Replacements in a minibinder against a streptococcal PqqD family protein

The target, a PqqD family protein from Streptococcus or possibly one domain of it, has this sequence: MKEHFIIKGKRDFIVDKVADEYIGYDRLDLEYYAFDEIGAEILYCISKNLSLEKIVELLQQDYEVSNEDCKQSIVSFLEETPILHIIYANLVKSDLYLHLKPFREEK

The starting binder, 79 residues long, has this sequence: MSLAEKQREIARYALDPDSPEFRRLVRDPEYGPVIFASAVRAYRGRPSYRDARRRNGGVIPLSLSRMVRLYLEWLRANQ

Predicted complex (target, then binder):
């Protein structure tokens, strides 16, 4: 997993591993966010505009999880994250947003 | 500059946390993340931490004022 990466957008969002904490921030904004390792891995994939299916494939290499549980975990992370507004353009580029409310189909 | 050197520099200015010098470090992209990492470590020890993570999808946001308070608590505990 990368220890430093940037989510490109209107303003870049920087993710660094500092003292065993994954920290996200914008150089101009004064809010900081901490993530666990899985959250940071999802954000790295989002920085590459990867589809949901590709992110699941990559996470399954490192974690023992079913395809459906992995998809649900990624969707839940994105729907609940306080940084959704920061990464939304990347979710549009990857079509990930189609898997989130209000666009996702109910079963 | 190493993580330990940054931590020592921050601690020196934290003796006067209301100073313009310390306030500048809190906002500095070189030092701010180091302060925040220490604040998060202090926060993990609090009863409210698990609920805060759950409410935010596993992500912890902190206001600057709360970050500073938690950092100062961490500093006291680790000196």
């Amino acid at each position: 997993m990368k220890e430093h990466f940037i989510i490109k957008g209107k303003r870049d969002f920087i993710v660094d591993k500092v003292a065993d904490e994954y920290i996200g921030y914008d150089r101009l904004d004064l809010e900081y966010y901490a993530f666990d390792e899985i959250g940071a891995e999802i954000l790295y994939c989002i920085s590459k505009n990867l589809s949901l299916e590709k992110i699941v494939e990559l996470l399954q290499q490192d974690y023992e999880v079913s395809n459906e549980d992995c998809k649900q975990s990624i969707v839940s992370f994105l729907e609940e994250t306080p940084i959704l507004h920061i990464i939304y353009a990347n979710l549009v580029k990857s079509d990930l947003y189609l898997h989130l409310k209000p666009f996702r189909e109910e079963k | 500059m190493s993580l330990a050197e940054k931590q020592r520099e921050i601690a020196r200015y934290a003796l006067d946390p209301d100073s313009p010098e310390f306030r500048r470090l809190v906002r500095d992209p070189e030092y701010g993340p180091v302060i925040f990492a220490s604040a998060v470590r202090a926060y993990r020890g609090r009863p409210s931490y698990r609920d805060a993570r759950r409410r935010n999808g596993g992500v912890i946001p902190l206001s600057l004022s709360r970050m500073v308070r938690l950092y100062l608590e961490w500093l006291r505990a680790n000196q």

The site spans target strand residues V18, E21, I23, Y25 and Y33 to F35, their neighbouring loops, and a patch around F77 and P82. The binder lays its third helix across the strands, while its loop at V59 to P61 runs beside target Y33 to F35. Computation, not measurement, supplies every structure here and every verdict on whether binding rises, falls or holds steady. Each trial modifies the running best, initially the starting design, and is compared with it.

Trial 1. G32A adds a methyl group in the binder's third helix, where the glycine only grazes target Y32. The variant is predicted to bind worse and is set aside. It cannot be placed reliably on the target, so there are no contacts to explain why so small a replacement costs anything.

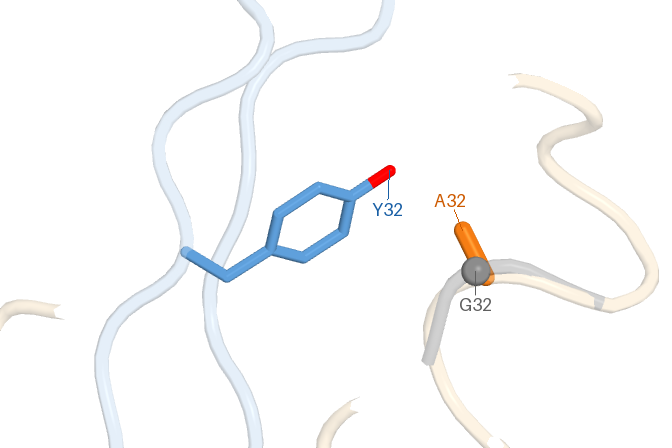
G32A beside target Y32, with the old side chain in gray, the new one in orange and target residues in blue. Only one of the repeated predictions is pictured each time, with dashes for its possible hydrogen bonds; the discussion ignores those that don't recur across predictions.

Trial 2. R54W puts a large aromatic ring in the fourth helix, where the arginine has slight contact with target E80. The result is inferior by the score, and its binding position is uncertain. Losing a positive charge near the glutamate may matter, although the original contact is marginal.

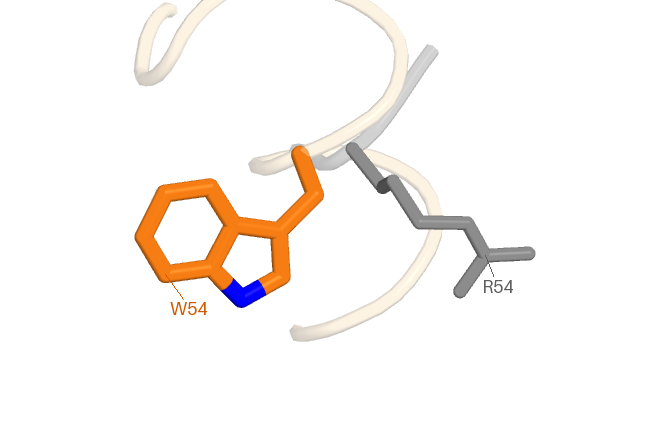
R54W, with no target residue near enough to be drawn.

Trial 3. L3V shortens a first-helix residue that rests against target A19, and R53L removes the fourth helix's salt bridge to target D36. Together they are expected to give a weaker binder, and no dependable complex emerges. Leucine cannot pair with aspartate and valine has less reach, so either could be responsible.

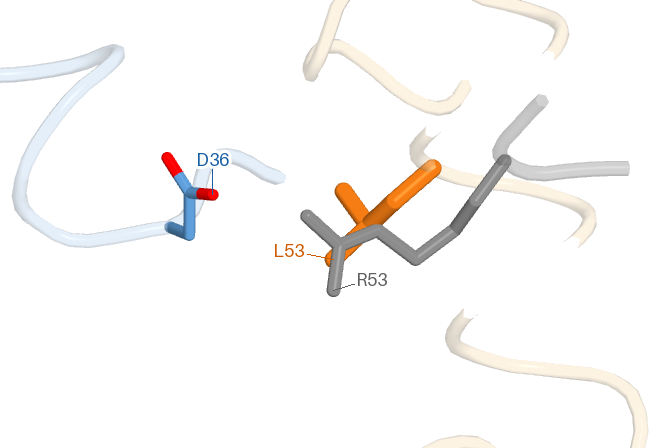
R53L and target D36.

Trial 4. M1P changes the binder's first residue, which has no lasting contact with the target. Predicted binding is essentially unchanged, and the running best stays as it is. Proline makes no lasting contact either, as might be expected of a chain end outside the interface.

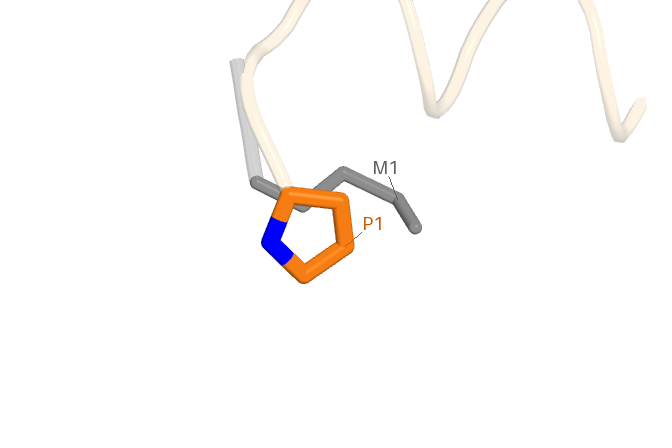
M1P, with no target residue within drawing range.

Trial 5. G32I, R41I and M67I introduce isoleucine at three binder positions. G32 skims target Y32, R41 hydrogen bonds to the backbone of target A19, and M67, in the fifth helix, leans on target Y32. The modelled interface deteriorates sharply, leaving no credible arrangement. Isoleucine cannot supply the arginine's side-chain hydrogen bond, and its branching may crowd the tyrosine, but these effects cannot be separated.

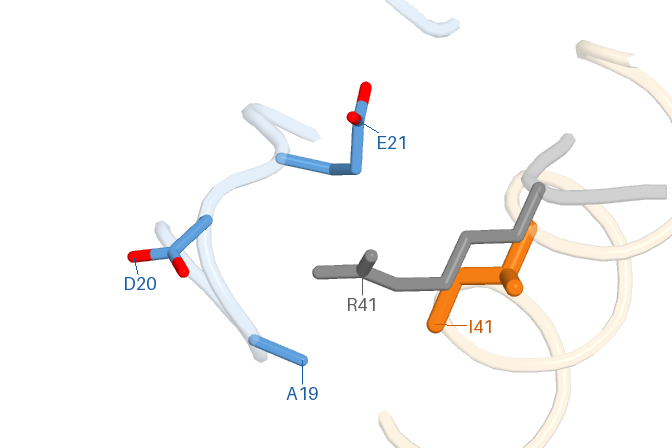
R41I with target A19, D20 and E21.

Trial 6. V26A, D28H, G32R and R55L are made together. Binder V26 forms a backbone hydrogen bond to target Y32, D28 and G32 brush that same tyrosine, and R55 brushes target E80. This design is predicted to bind far worse, and its placement is unresolved. With most of the replacements clustered around target Y32, disturbance there is a plausible cause, perhaps from fitting an arginine into a glycine's space.

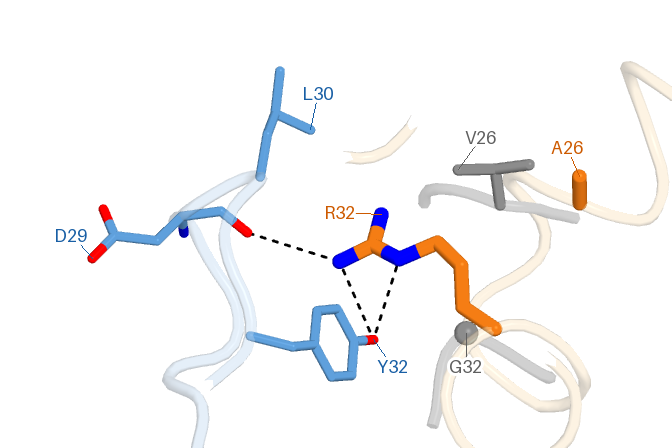
G32R and V26A near target D29, L30 and Y32.

Trial 7. A37F, R41Y, V59F and L64K all alter contacting residues. Binder A37 sits against target V18 and E21, R41 bonds to the A19 backbone, V59 nestles among target Y33, F35, F77 and P82, and L64 meets target L30 and Y32. The combination is greatly inferior by the score and yields no trustworthy complex. Rings may be too large for the spaces that alanine and valine fill, though the other replacements could contribute.

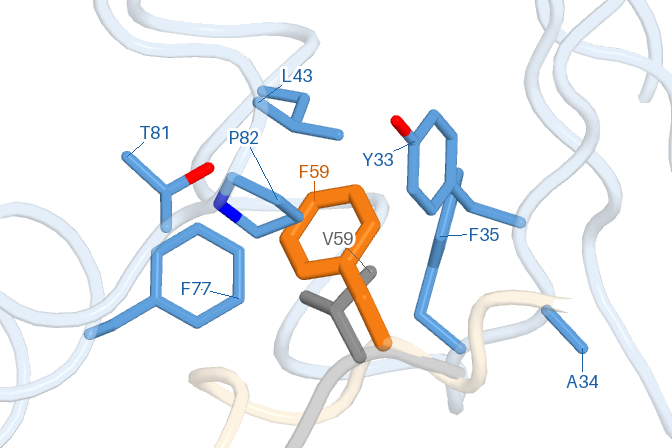
V59F among target Y33, A34, F35, L43, F77, T81 and P82.

Trial 8. G32A is combined with R50E, P61V and S65D. Binder G32 lightly touches target Y32, loop residue P61 lies against target Y33, and R50 and S65 have no persistent partners. The modelled interface improves, and all four replacements enter the running best. A32 now rests on target Y32, and V61 reaches target E31 as well as Y33, while binder L64 and M67 lose contact with Y32. E50 and D65 remain outside the interface. Because G32A alone was unfavorable, the gain must depend on one or more of its companions; perhaps the altered loop lets the binder settle differently.

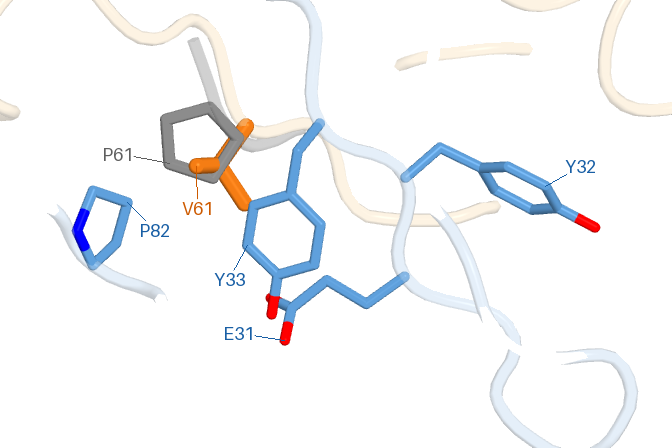
P61V with target E31, Y32, Y33 and P82.

Trial 9. Q7E and L15E place glutamates in the first helix, at positions with no regular target contact. The variant is expected to be a stronger binder and becomes the running best. Neither glutamate engages the target, so contacts do not explain the gain. The added acids might help by offsetting the arginine-rich binder's own positive charge.

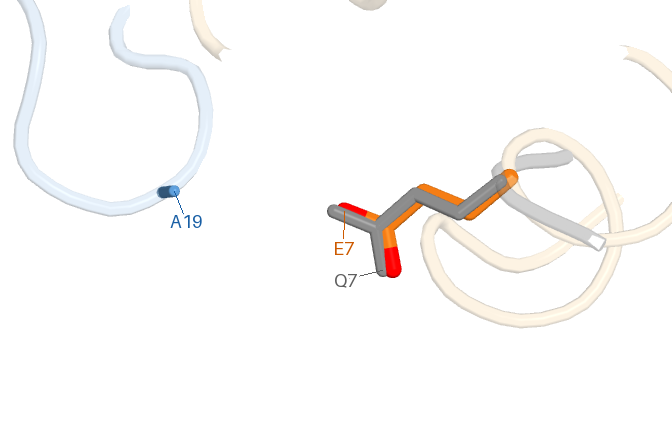
Q7E and target A19.

Trial 10. S38L replaces a small polar residue in the third helix that makes no consistent target contact. The new design is superior by the score and is carried forward. L38 only just reaches target A19, but binder V34 now meets target V18, and R41 regains a hydrogen bond to the A19 backbone that had lapsed along the way. Leucine favors helices more than serine does, so it may help indirectly by steadying this helix against the target.

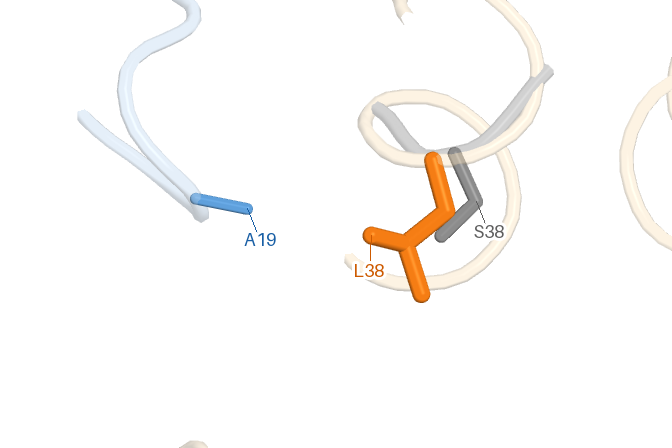
S38L and target A19.

Trial 11. P33M changes the third-helix proline lying against target Y25 and Y32, and G57E changes a loop glycine at the fringe of target F77 and E80. The pair is predicted to bind much worse and is dropped. Yet M33 keeps both tyrosine contacts, E57 hydrogen bonds to target S76 and presses against F77 and E80, and binder G58 gains a backbone bond to target D36. Binder V34 does lose target V18. Added contacts are no guarantee: proline and glycine may be needed for backbone shape, or E57 may be repelled by E80.

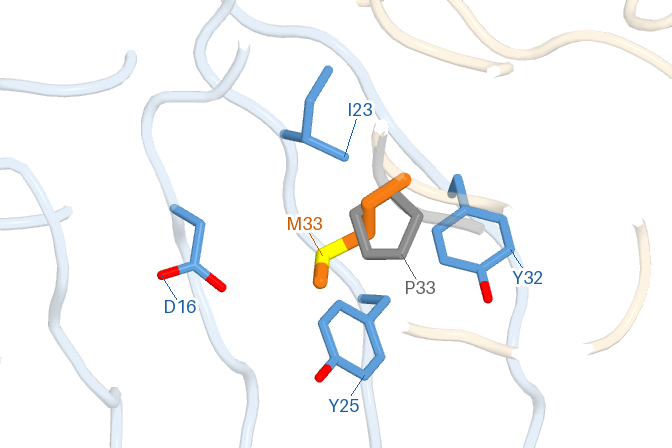
P33M with target D16, I23, Y25 and Y32.

Trial 12. R53K and N56E alter the fourth helix, and R69E the fifth. By now binder R53 only grazes target D36, while N56 rests on target P82 and R69 has no stable partner. Binding is predicted to improve, making this the running best. K53 stays marginally in touch with D36, E56 skims target E80 and P82, and E69 stays clear. Binder R41 loses its bond to the A19 backbone. These contacts offer little explanation, although the binder's net charge again becomes less positive.

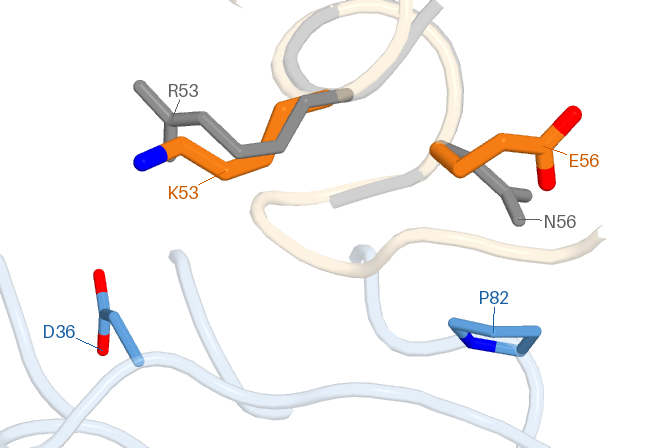
N56E and R53K with target D36 and P82.

Trial 13. R27M, P33W, V40N and I60F span much of the interface. Binder R27 lies along target L30, P33 against Y25 and Y32, and V40 against E21 and A34, while I60 shares a backbone hydrogen bond with target A34. A far weaker binder is expected, with no reliable docking, and it is not kept. Bulky rings might displace the helix or loop, and asparagine is a polar substitute for valine against A34, but no single cause is isolated.

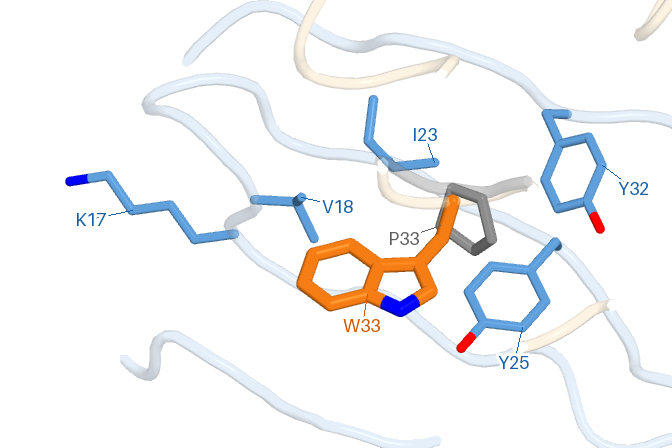
P33W, laid onto the earlier design's pose, with target K17, V18, I23, Y25 and Y32.

Trial 14. R41Y is tested alone, on a third-helix arginine that now lies against target E21 and forms a salt bridge with it. The modelled interface deteriorates severely, and the arginine stays. Y41 finds no lasting partner, and the contacts of binder R27 with target L30 and binder V34 with target V18 also disappear. A long, positively charged side chain here probably helps seat the whole helix.

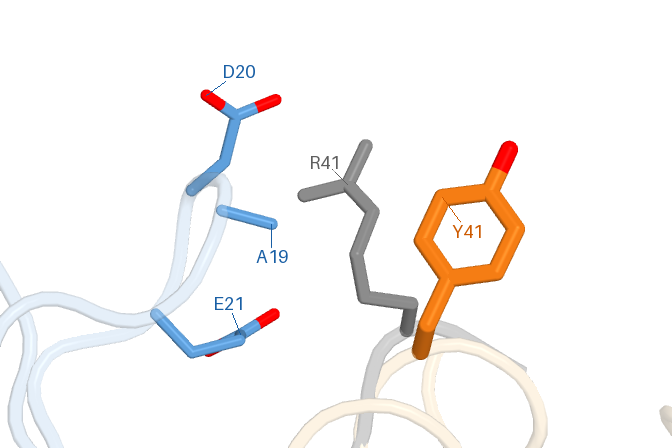
R41Y with target A19, D20 and E21.

Trial 15. K53R restores the arginine at a position in faint contact with target D36, and V61E changes the valine resting on target Y33. The variant is far inferior by the score, and its position on the target is undetermined. Earlier running bests tolerated R53, so suspicion falls more on E61, which would put a negative charge against an aromatic ring and near target E31.

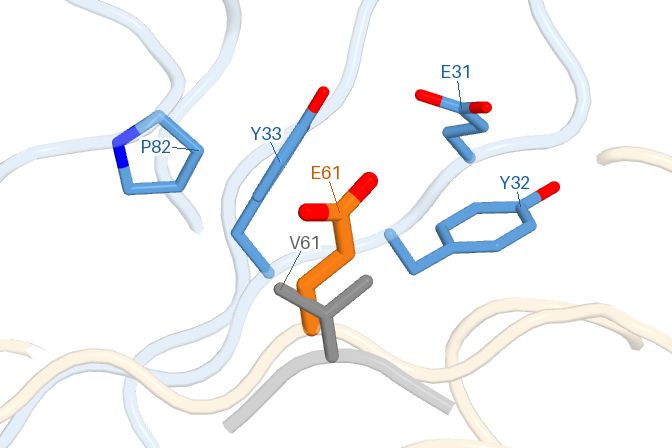
V61E with target E31, Y32, Y33 and P82.

Trial 16. R44K swaps one positive side chain for another in the third helix, where the arginine forms a salt bridge with target E21. The variant is predicted to bind worse and is not adopted. K44 keeps the salt bridge, but binder R41 loses its own. Arginine's broader charged group may allow both residues to share the glutamate in a way that lysine does not.

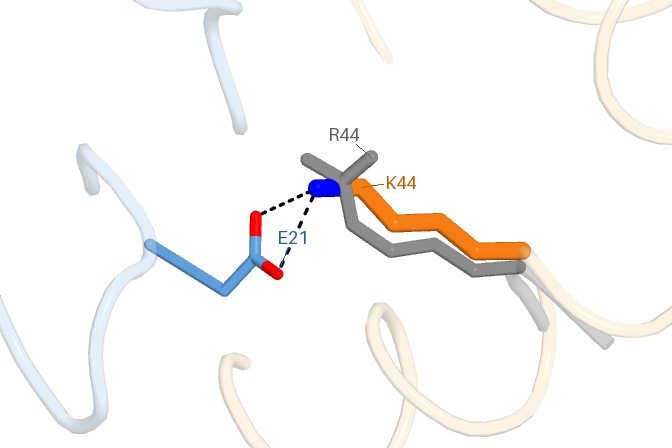
R44K and target E21.

Trial 17. R41H, G57K and V61W change the arginine paired with target E21, the glycine bordering target F77 and E80, and the valine on target Y33. This is expected to be a much weaker binder, so the running best stands. H41 hydrogen bonds to E21 and the A19 backbone, K57 forms a salt bridge with E80, and W61 still covers Y33, while binder R27 loses target L30. Histidine, being mostly neutral, may be a poor substitute in the E21 salt bridge. Position 57 has now appeared in poor designs with either charge, hinting that glycine itself matters, though it has not been varied alone.

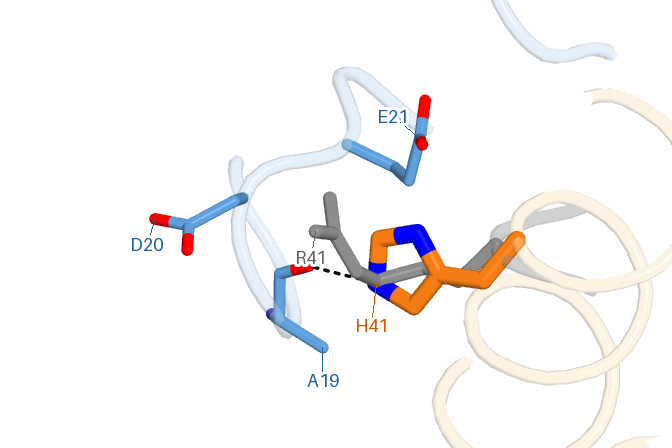
R41H with target A19, D20 and E21.

Trial 18. V34G, F36H and E56L remove the valine touching target V18, the phenylalanine bedded among target I23, Y32, Y33 and A34, and a glutamate at the edge of target E80 and P82. Predicted binding is far worse, no convincing complex forms, and the variant is discarded. Glycine tends to loosen a helix and histidine brings polarity to a largely nonpolar patch, so both are plausible causes.

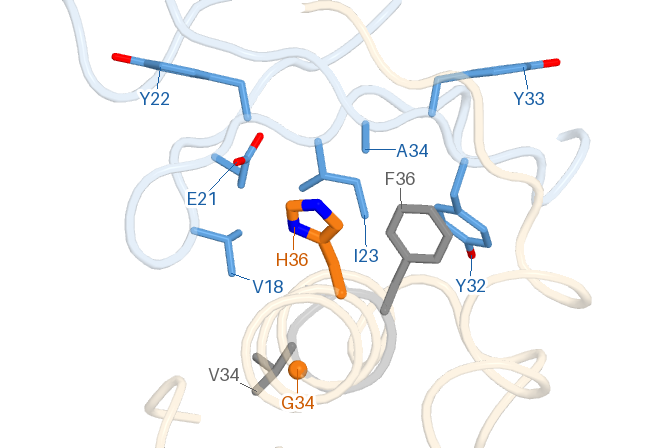
F36H and V34G with target V18, E21, Y22, I23, Y32, Y33 and A34.

The best design overall comes from trial 12 and carries Q7E, L15E, G32A, S38L, R50E, R53K, N56E, P61V, S65D and R69E. It has a confidently modelled interface and is predicted to bind far better than the starting design.

Its sequence is: MSLAEKEREIARYAEDPDSPEFRRLVRDPEYAPVIFALAVRAYRGRPSYEDAKRREGGVIVLSLDRMVELYLEWLRANQ

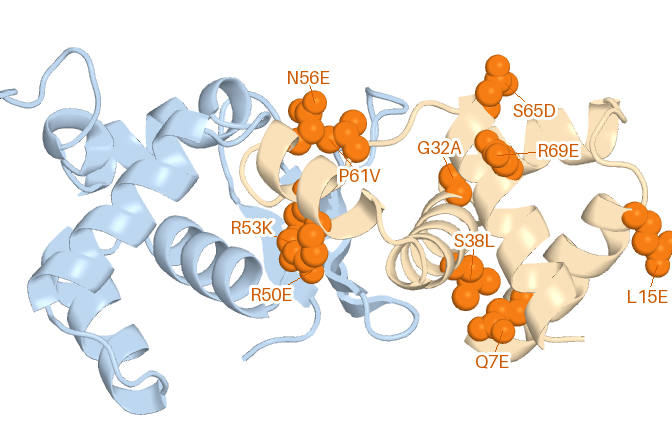
The final complex, with the target in pale blue, the binder in pale orange and side chains that differ from the start as orange spheres.

For this target, the predictions favor a third helix with a close-fitting nonpolar face. Binder F36 lies among target I23 and Y32 to A34, surrounded by compact residues: A32 and P33 at the tyrosines, V34 and A37 at V18, and V40 at A34. The binder's loop adds V59 against target Y33, F35 and P82, a backbone bond from I60 to A34, and V61 against Y33. At the edges, binder L3 meets target A19 and R27 meets L30. Most of these preferences are inferred from contacts and combined replacements, and A32 is favored only in combination.

The clearest evidence, from single replacements, favors arginine at binder positions 41 and 44, both paired with target E21, and leucine over serine at 38. Acidic residues outside the interface recur in improved designs, for reasons the contacts leave open. The predictions argue against giving up either of those arginines and, less directly, against enlarging the compact contact residues, replacing G57, or putting polar or charged groups at 36, 40 or 61.